User: The target is MIP18 family-like domain-containing protein.

Target sequence: MSQVTKDDALKIASQVMHPAIDRNLVDLGIVKDIEVENDNATIIFAFPFPNIPIADQLISSVQFPLEKLGLKVEYEITTMNQQEVQAFMAMEQAAWKRTM

Starting binder: SPELEEMRREFLERLEGLYDEDGEVRALFAEKMAALLARPGATEQDVHDLLIAYLQVKYGLIAEALPPEKMLRRVRRAMGGPGAEAEDDADDAQ

Computed backbone of the complex, before any changes:
Amino acid sequence: MSQVTKDDALKIASQVMHPAIDRNLVDLGIVKDIEVENDNATIIFAFPFPNIPIADQLISSVQFPLEKLGLKVEYEITTMNQQEVQAFMAMEQAAWKRTM
Amino acid sequence: SPELEEMRREFLERLEGLYDEDGEVRALFAEKMAALLARPGATEQDVHDLLIAYLQVKYGLIAEALPPEKMLRRVRRAMGGPGAEAEDDADDAQ
């Protein structure tokens, strides 16, 4: 019987766009990894600083689609290291949606 | 360092009224970064702290454009039921 795989989960996460940056959450490094075992998924989020003001919306944007696939979803929150912040910053500057 | 904290504070205060002017936020950050990098003794942590201050400003702007947290919690409670359409219908029933 087919089960949702790690690649399936990452593909779903890569379709989720940041609300202000024209990049998906996997490319930005906000979704750092997704571990899948049977019907359980654990999303590893990485944010540029603790307690970002849109954390719940970013988390929900990945968690809900995975739950619709039938997964039991948990998540962990980590903080980006200096290199990850620099890469995130470069993408932010290159792809800001300019709708504000 | 007291100088870096003052630079961070000035950055944040200057940008309070500029949330719809992305170019001015970028220009101020570039100015502060150039000033920081010109100082003897600037460290990689100092650079990182300024990047974080910039991102805190940008994420504050994003948060102002998004639905309030209470509304998101209401929508999530409703989605414990059958579907996502409750998210779309809860806005501006005026």
């Amino acid at each position: 019987m087919s089960q949702v795989t790690k690649d399936d989960a990452l593909k779903i996460a890569s379709q989720v766009m940041h609300p202000a940056i024209d990049r998906n959450l996997v490319d930005l490094g906000i979704v750092k990894d997704i571990e899948v075992e049977n019907d359980n998924a654990t999303i590893i989020f990485a944010f540029p600083f603790p307690n970002i003001p849109i954390a719940d919306q970013l988390i929900s944007s990945v968690q809900f689609p995975l739950e619709k696939l039938g997964l039991k979803v948990e998540y962990e929150i980590t903080t980006m290291n200096q290199q990850e912040v620099q890469a995130f910053m470069a993408m932010e500057q290159a792809a800001w949606k300019r709708t504000m | 360092s007291p100088e870096l904290e003052e630079m961070r504070r000035e950055f944040l205060e200057r940008l309070e009224g500029l949330y719809d002017e992305d170019g001015e936020v970028r220009a101020l950050f570039a100015e502060k970064m150039a000033a920081l990098l010109a100082r003897p003794g600037a460290t990689e942590q100092d650079v990182h702290d300024l990047l974080i201050a910039y991102l805190q400003v940008k994420y504050g702007l994003i948060a102002e454009a998004l639905p309030p947290e209470k509304m998101l919690r209401r929508v999530r409670r409703a989605m414990g039921g059958p579907g996502a359409e409750a998210e779309d219908d809860a806005d501006d029933a005026q």

Advisor: All structures and binding outcomes here are computed predictions, untested by experiment.

User: What happens with binder changes Arg26 to Leu and Ile52 to Met?

Advisor: Arg26 forms a salt bridge with target Glu92 and hydrogen-bonds to the Gln93 backbone, while Ile52 rests against target Phe49 and Val85. Predicted binding is reduced. No reliable pose emerges, so the new contacts are unknown.

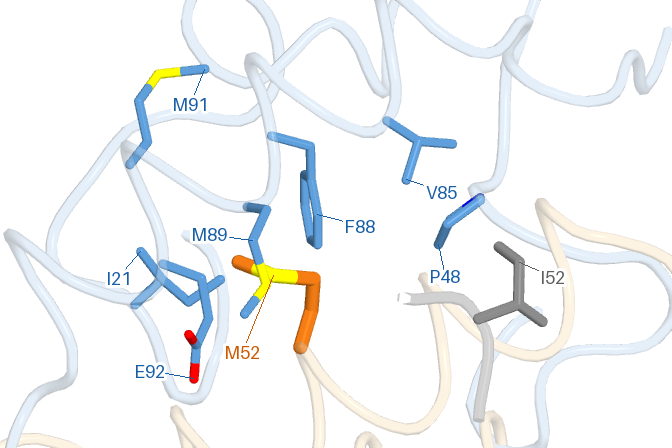
Ile52 to Met, overlaid on the parent's pose near target Val85 and Phe88, with the old side chain gray, the new orange and target residues blue. In every panel, a dashed line is a polar contact in that particular model; only those that persist from model to model count as bonds in the text.

User: And Arg26 to Leu alone?

Advisor: Replacing this partner of target Glu92 and Gln93 is disfavored by the calculation. The pose is uncertain, but losing the charge pair is a likely cause.

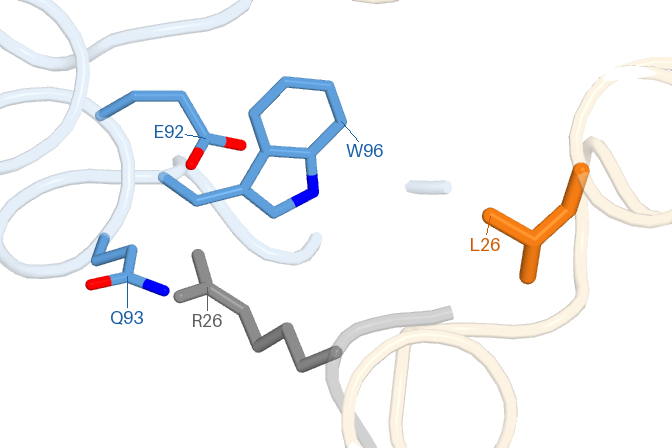
Arg26 to Leu, overlaid on the parent's pose near target Glu92 and Gln93.

User: What about Met7 to Ile, Glu10 to Arg, Lys58 to Arg and Ala65 to Glu?

Advisor: Only Lys58 has steady contacts, pairing with target Glu92 and leaning on Trp96. This variant is predicted to bind more weakly. It keeps the charge at 58, and without a dependable pose the cause is unclear.

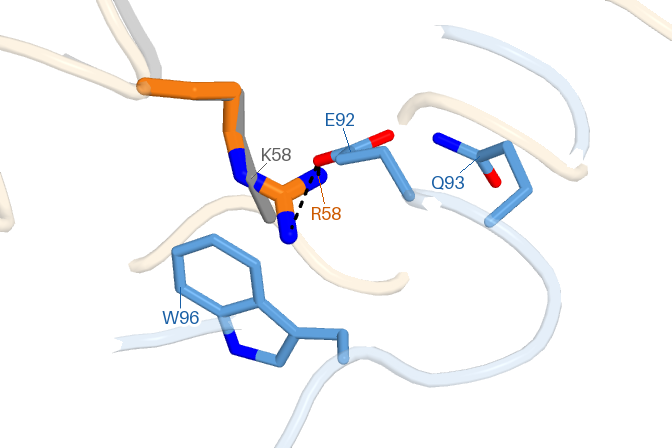
Lys58 to Arg beside target Glu92, Gln93 and Trp96.

User: How does Lys58 to Trp fare?

Advisor: With that same neighbor of target Glu92 and Trp96 replaced, the modelled interface deteriorates. The binder's placement is unresolved, but the large ring may not fit.

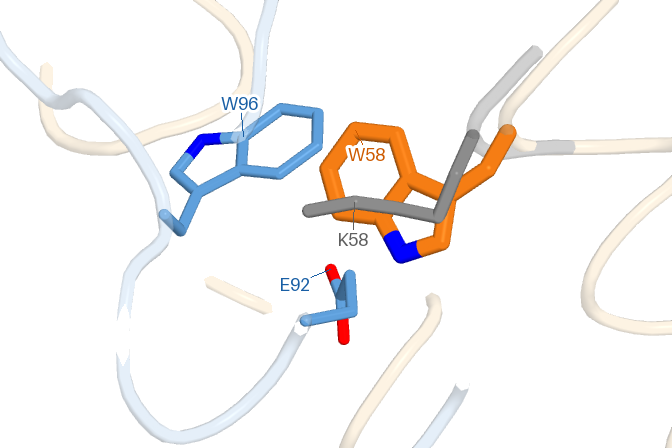
Lys58 to Trp beside target Glu92 and Trp96.

User: Tyr54 to Met with Leu66 to Val?

Advisor: Tyr54 contacts target Met89 and hydrogen-bonds to Glu92, while Leu66 meets target Pro19 and Gln57. Predicted binding is reduced, with no trustworthy pose. Losing the hydroxyl or leucine's reach could be responsible.

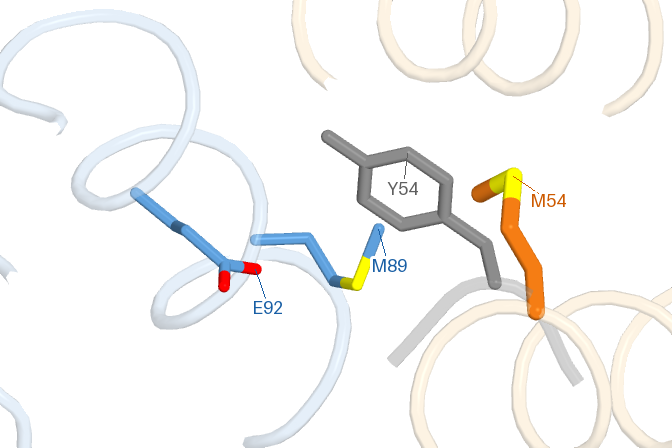
Tyr54 to Met beside target Met89 and Glu92.

User: What of Gly23 to Glu, Leu51 to Asn, Lys58 to Leu and Pro82 to Glu?

Advisor: Leu51 touches target Val85 and Met89, Lys58 pairs with target Glu92, and the others lack steady contacts. The calculation favors this variant, which becomes the parent. Asn51 retains target Met89, Leu58 lies against target Glu92 and Trp96, and binder Tyr19 now reaches that tryptophan. A medium-sized nonpolar side chain may suit 58, though no change is isolated.

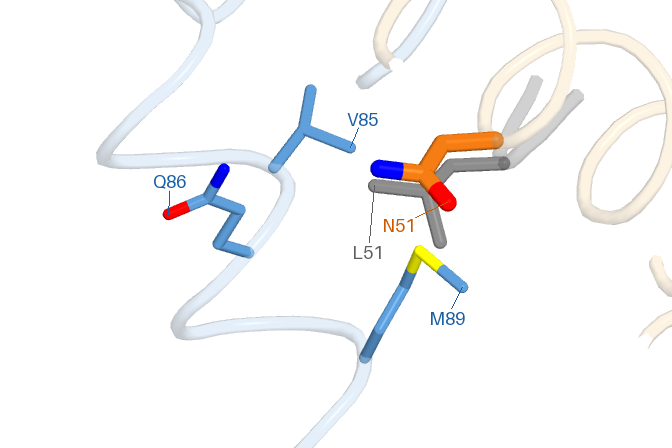
Leu51 to Asn beside target Val85, Gln86 and Met89.

User: Gly17 to Gln, Asp20 to Pro, Asn51 to Gln and Leu58 to Ala?

Advisor: Gly17 and Asp20 have no steady partners; Asn51 meets target Met89, and Leu58 target Glu92 and Trp96. Predicted binding is sharply reduced, and no pose is reliable. Proline may disrupt the first helix, and alanine may be too small to cover the tryptophan.

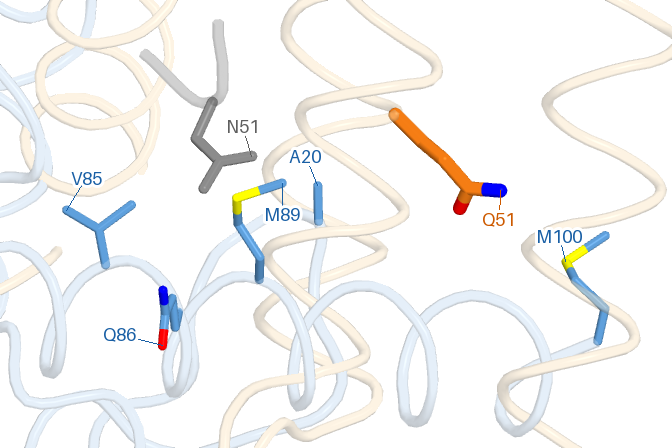
Asn51 to Gln, overlaid on the parent's pose near target Val85 and Met89.

User: How about Asp22 to Met and Glu69 to Leu?

Advisor: Asp22 hydrogen-bonds to target Trp96 but sits near the like-charged Glu92; binder Glu69 has no steady contact. The modelled interface improves, making this the parent. Met22 and Arg26 lie against target Trp96, while Leu69 grazes target Asp56, Gln57 and Ser60. Removing negative charge near target acids plausibly helps at either position.

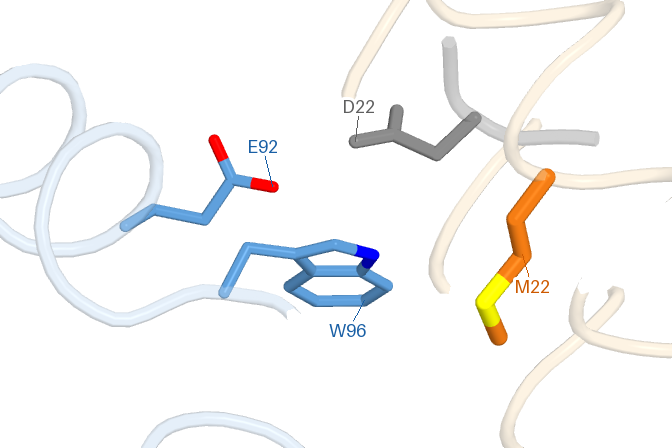
Asp22 to Met beside target Glu92 and Trp96.

User: Glu23 to Gly, Glu44 to Asn, Gln56 to Ala and Tyr59 to Gly?

Advisor: Tyr59 hydrogen-bonds to target His18 and nestles among target Ile52, Pro53, Ile54 and Phe88. Gln56 meets target Phe49, Glu44 brushes target Gln82, and Glu23 has no steady partner. The variant is predicted to bind far more weakly. Its pose is undetermined, but removing the tyrosine ring probably empties a central hydrophobic patch.

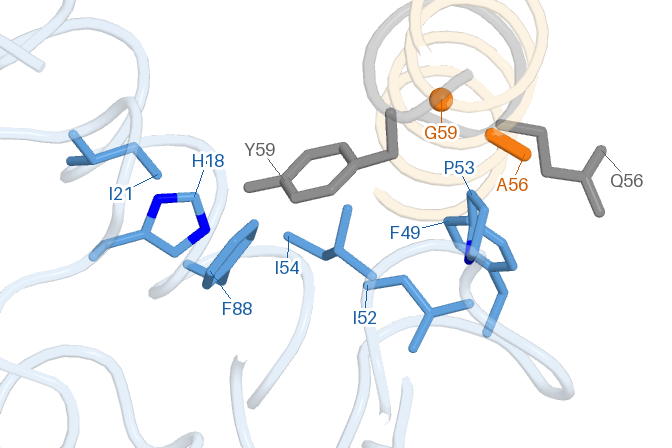
Tyr59 to Gly and Gln56 to Ala, overlaid on the parent's pose near target His18, Phe49 and Ile54.

User: What does His48 to Tyr do?

Advisor: His48 sits against target Gln82 and Val85. The change is disfavored by the calculation. Tyrosine keeps the same partners, so the contacts do not explain why.

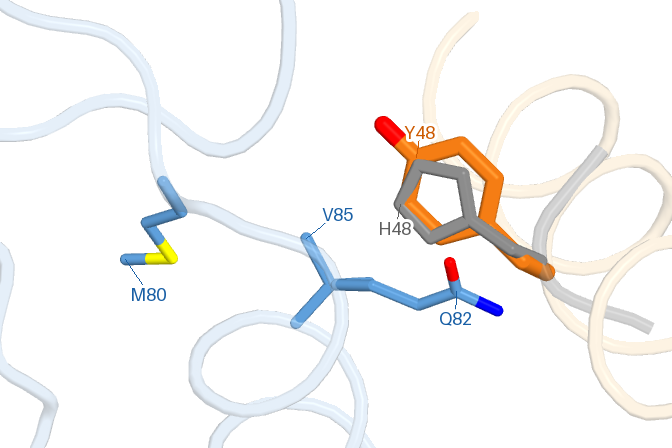
His48 to Tyr beside target Gln82 and Val85.

User: And Ile62 to Pro?

Advisor: Ile62, in the second helix, contacts target Ala20 and Ile54. Predicted binding is reduced. Proline only skims Ile54, and binder Tyr59 loses its hydrogen bond to target His18, suggesting poorer packing and local distortion.

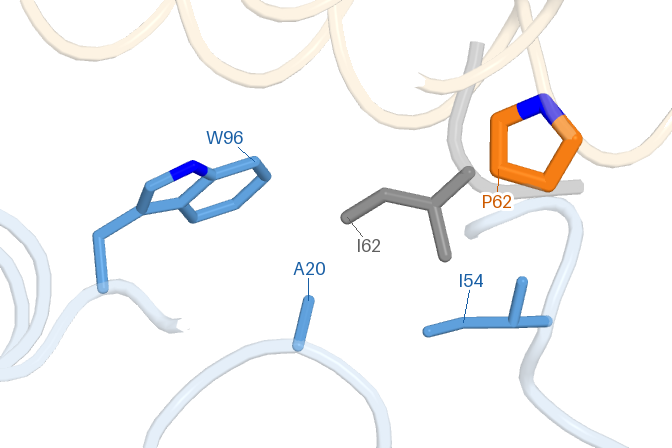
Ile62 to Pro beside target Ala20 and Ile54.

User: And Gly60 to Pro?

Advisor: Gly60, in the same helix, scarcely reaches target Pro53. Predicted binding is greatly improved, and this becomes the parent. Pro60 now sits against Pro53. Farther away, binder Tyr19 hydrogen-bonds to the target Thr99 backbone, and Glu23 engages target Trp96 and Arg98. The ring probably adds nonpolar contact and may settle the helices into a better orientation.

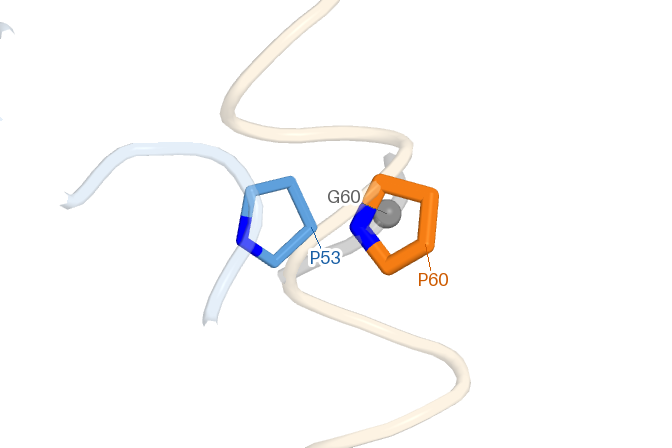
Gly60 to Pro beside target Pro53.

User: Met22 to Asp, Glu23 to Gly, Leu28 to Ile and Pro60 to Ala?

Advisor: Met22 and Glu23 touch target Trp96, Glu23 also pairs with target Arg98, and Pro60 meets target Pro53; Leu28 lacks steady contact. The modelled interface deteriorates badly. The binder shifts, positions 22 and 23 disengage, and Ala60 only grazes Pro53. These losses probably compound.

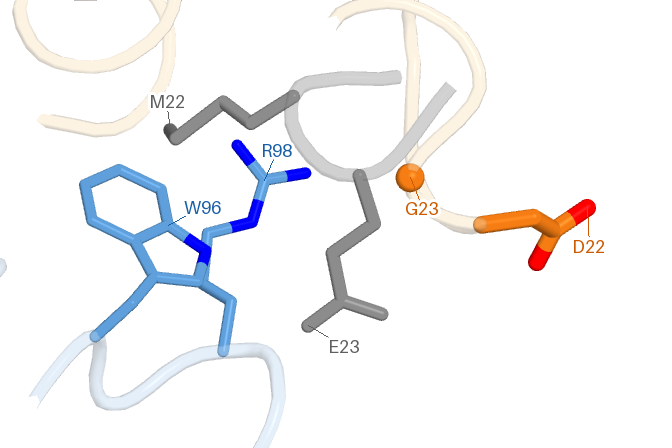
Glu23 to Gly and Met22 to Asp near target Trp96 and Arg98.

User: What about Gln45 to Glu, His48 to Phe, Asn51 to Met and Ile62 to Met?

Advisor: On the target, Gln45 brushes Gln82, His48 meets Gln82 and Val85, Asn51 meets Met89, and Ile62 meets Ala20 and Ile54. Predicted binding is essentially unchanged, so the parent stays. Phe48 and Met51 keep those partners, and Met62 adds target His18, Trp96 and Met100. Binder Leu15 and Glu16 lose Met100, perhaps offsetting the gains.

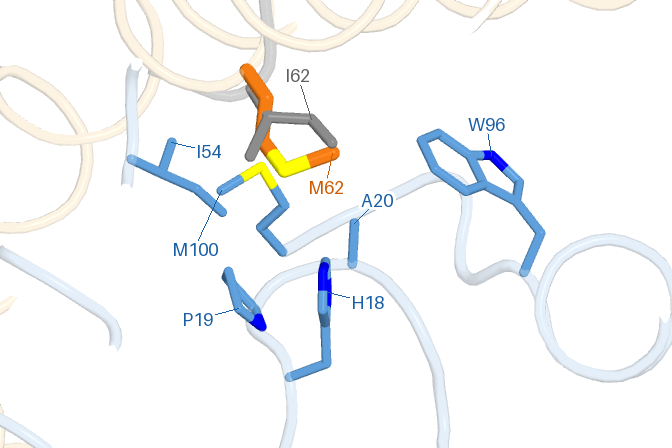
Ile62 to Met among target His18, Ala20, Ile54, Trp96 and Met100.

User: Glu16 to Ala, Tyr19 to Trp, Leu55 to Tyr and Leu69 to Gln?

Advisor: Glu16 touches target Met100, and Leu69 target Thr99. Tyr19 hydrogen-bonds to the target backbone at Pro19 and Thr99, while Leu55 sits among target Pro48, Phe49, Phe88 and Met89. The calculation strongly disfavors this variant. Tyr55 adds hydrogen bonds, but Trp19 lacks the backbone bonds, Ala16 and Gln69 make only glancing contact, and binder Glu23 loses its salt bridge. A loosened hold on the target's terminal loop may be responsible.

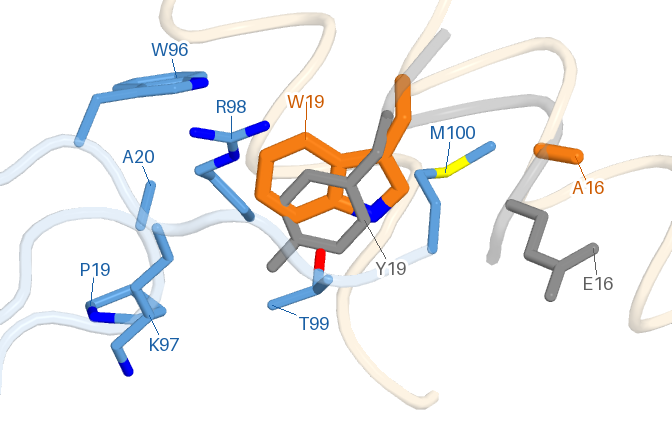
Tyr19 to Trp and Glu16 to Ala near target Pro19, Trp96, Thr99 and Met100.

User: Glu23 to Val, His48 to Leu, Leu55 to Met and Ala93 to Val?

Advisor: Glu23 engages target Trp96 and Arg98, His48 target Gln82 and Val85, and Leu55 the patch around target Phe88; Ala93 has no steady partner. Weaker binding is predicted. Leu48 and Met55 preserve their contacts but Val23 does not, making the lost salt bridge a plausible cause.

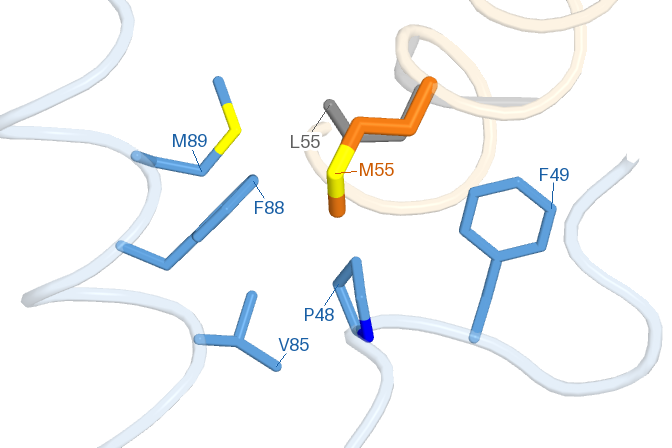
Leu55 to Met among target Pro48, Phe49, Phe88 and Met89.

User: Asn51 to Val, Ile52 to Gln, Pro60 to Ala and Asp91 to Glu?

Advisor: Asn51, Ile52 and Pro60 touch target Met89, Val85 and Pro53 respectively; Asp91 lacks steady contact. The modelled interface deteriorates. Val51 keeps Met89 and Gln52 hydrogen-bonds to the target Pro48 backbone, but Ala60 merely skims Pro53 and binder Tyr19 loses target Trp96 and Thr99. Removing the proline may undo its earlier benefit.

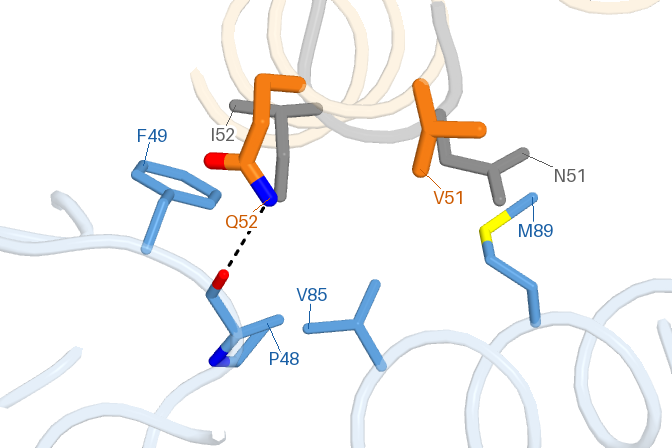
Ile52 to Gln and Asn51 to Val near target Pro48, Val85 and Met89.

User: Which design is best overall?

Advisor: It is the Gly60 to Pro variant, predicted to bind far more tightly than the start. It also carries Asp22 to Met, Gly23 to Glu, Leu51 to Asn, Lys58 to Leu, Glu69 to Leu and Pro82 to Glu.

Final binder: SPELEEMRREFLERLEGLYDEMEEVRALFAEKMAALLARPGATEQDVHDLNIAYLQVLYPLIAEALPPLKMLRRVRRAMGGEGAEAEDDADDAQ

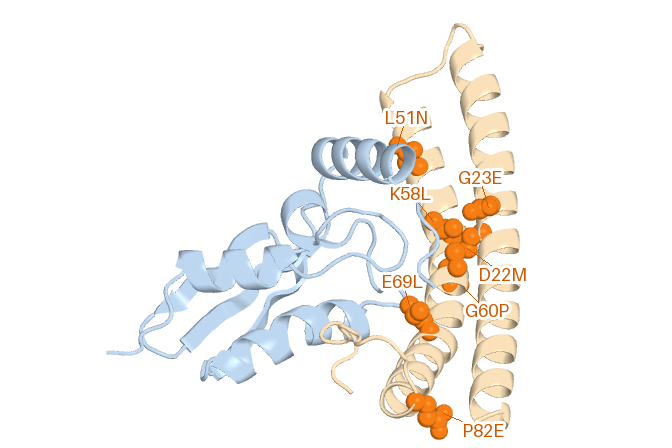
The final complex, with the target pale blue, the binder pale orange and side chains that differ from the start as orange spheres.

User: What does this target want from a binder?

Advisor: On the binder's first helix, the predictions favor residues that surround target Trp96 and complement nearby charges: a hydrogen-bonding Tyr19, a nonpolar Met22, an acidic Glu23 facing target Arg98, and a basic Arg26 facing target Glu92.

On the second helix, they favor a largely hydrophobic face of Leu55, Leu58 and Ile62, with Pro60 against target Pro53, and Tyr54 and Tyr59 hydrogen-bonding to target Glu92 and His18 respectively. Methionine seems tolerated at 62. Single changes support Arg26 and especially Pro60; most other preferences are inferred from grouped changes.

The predictions argue against tyrosine at 48, tryptophan at 58, proline at 62 and, less certainly, very small side chains at 58 or 59. Proline's value depends on its exact position, and extra contacts in one place may bring no predicted gain when others are lost.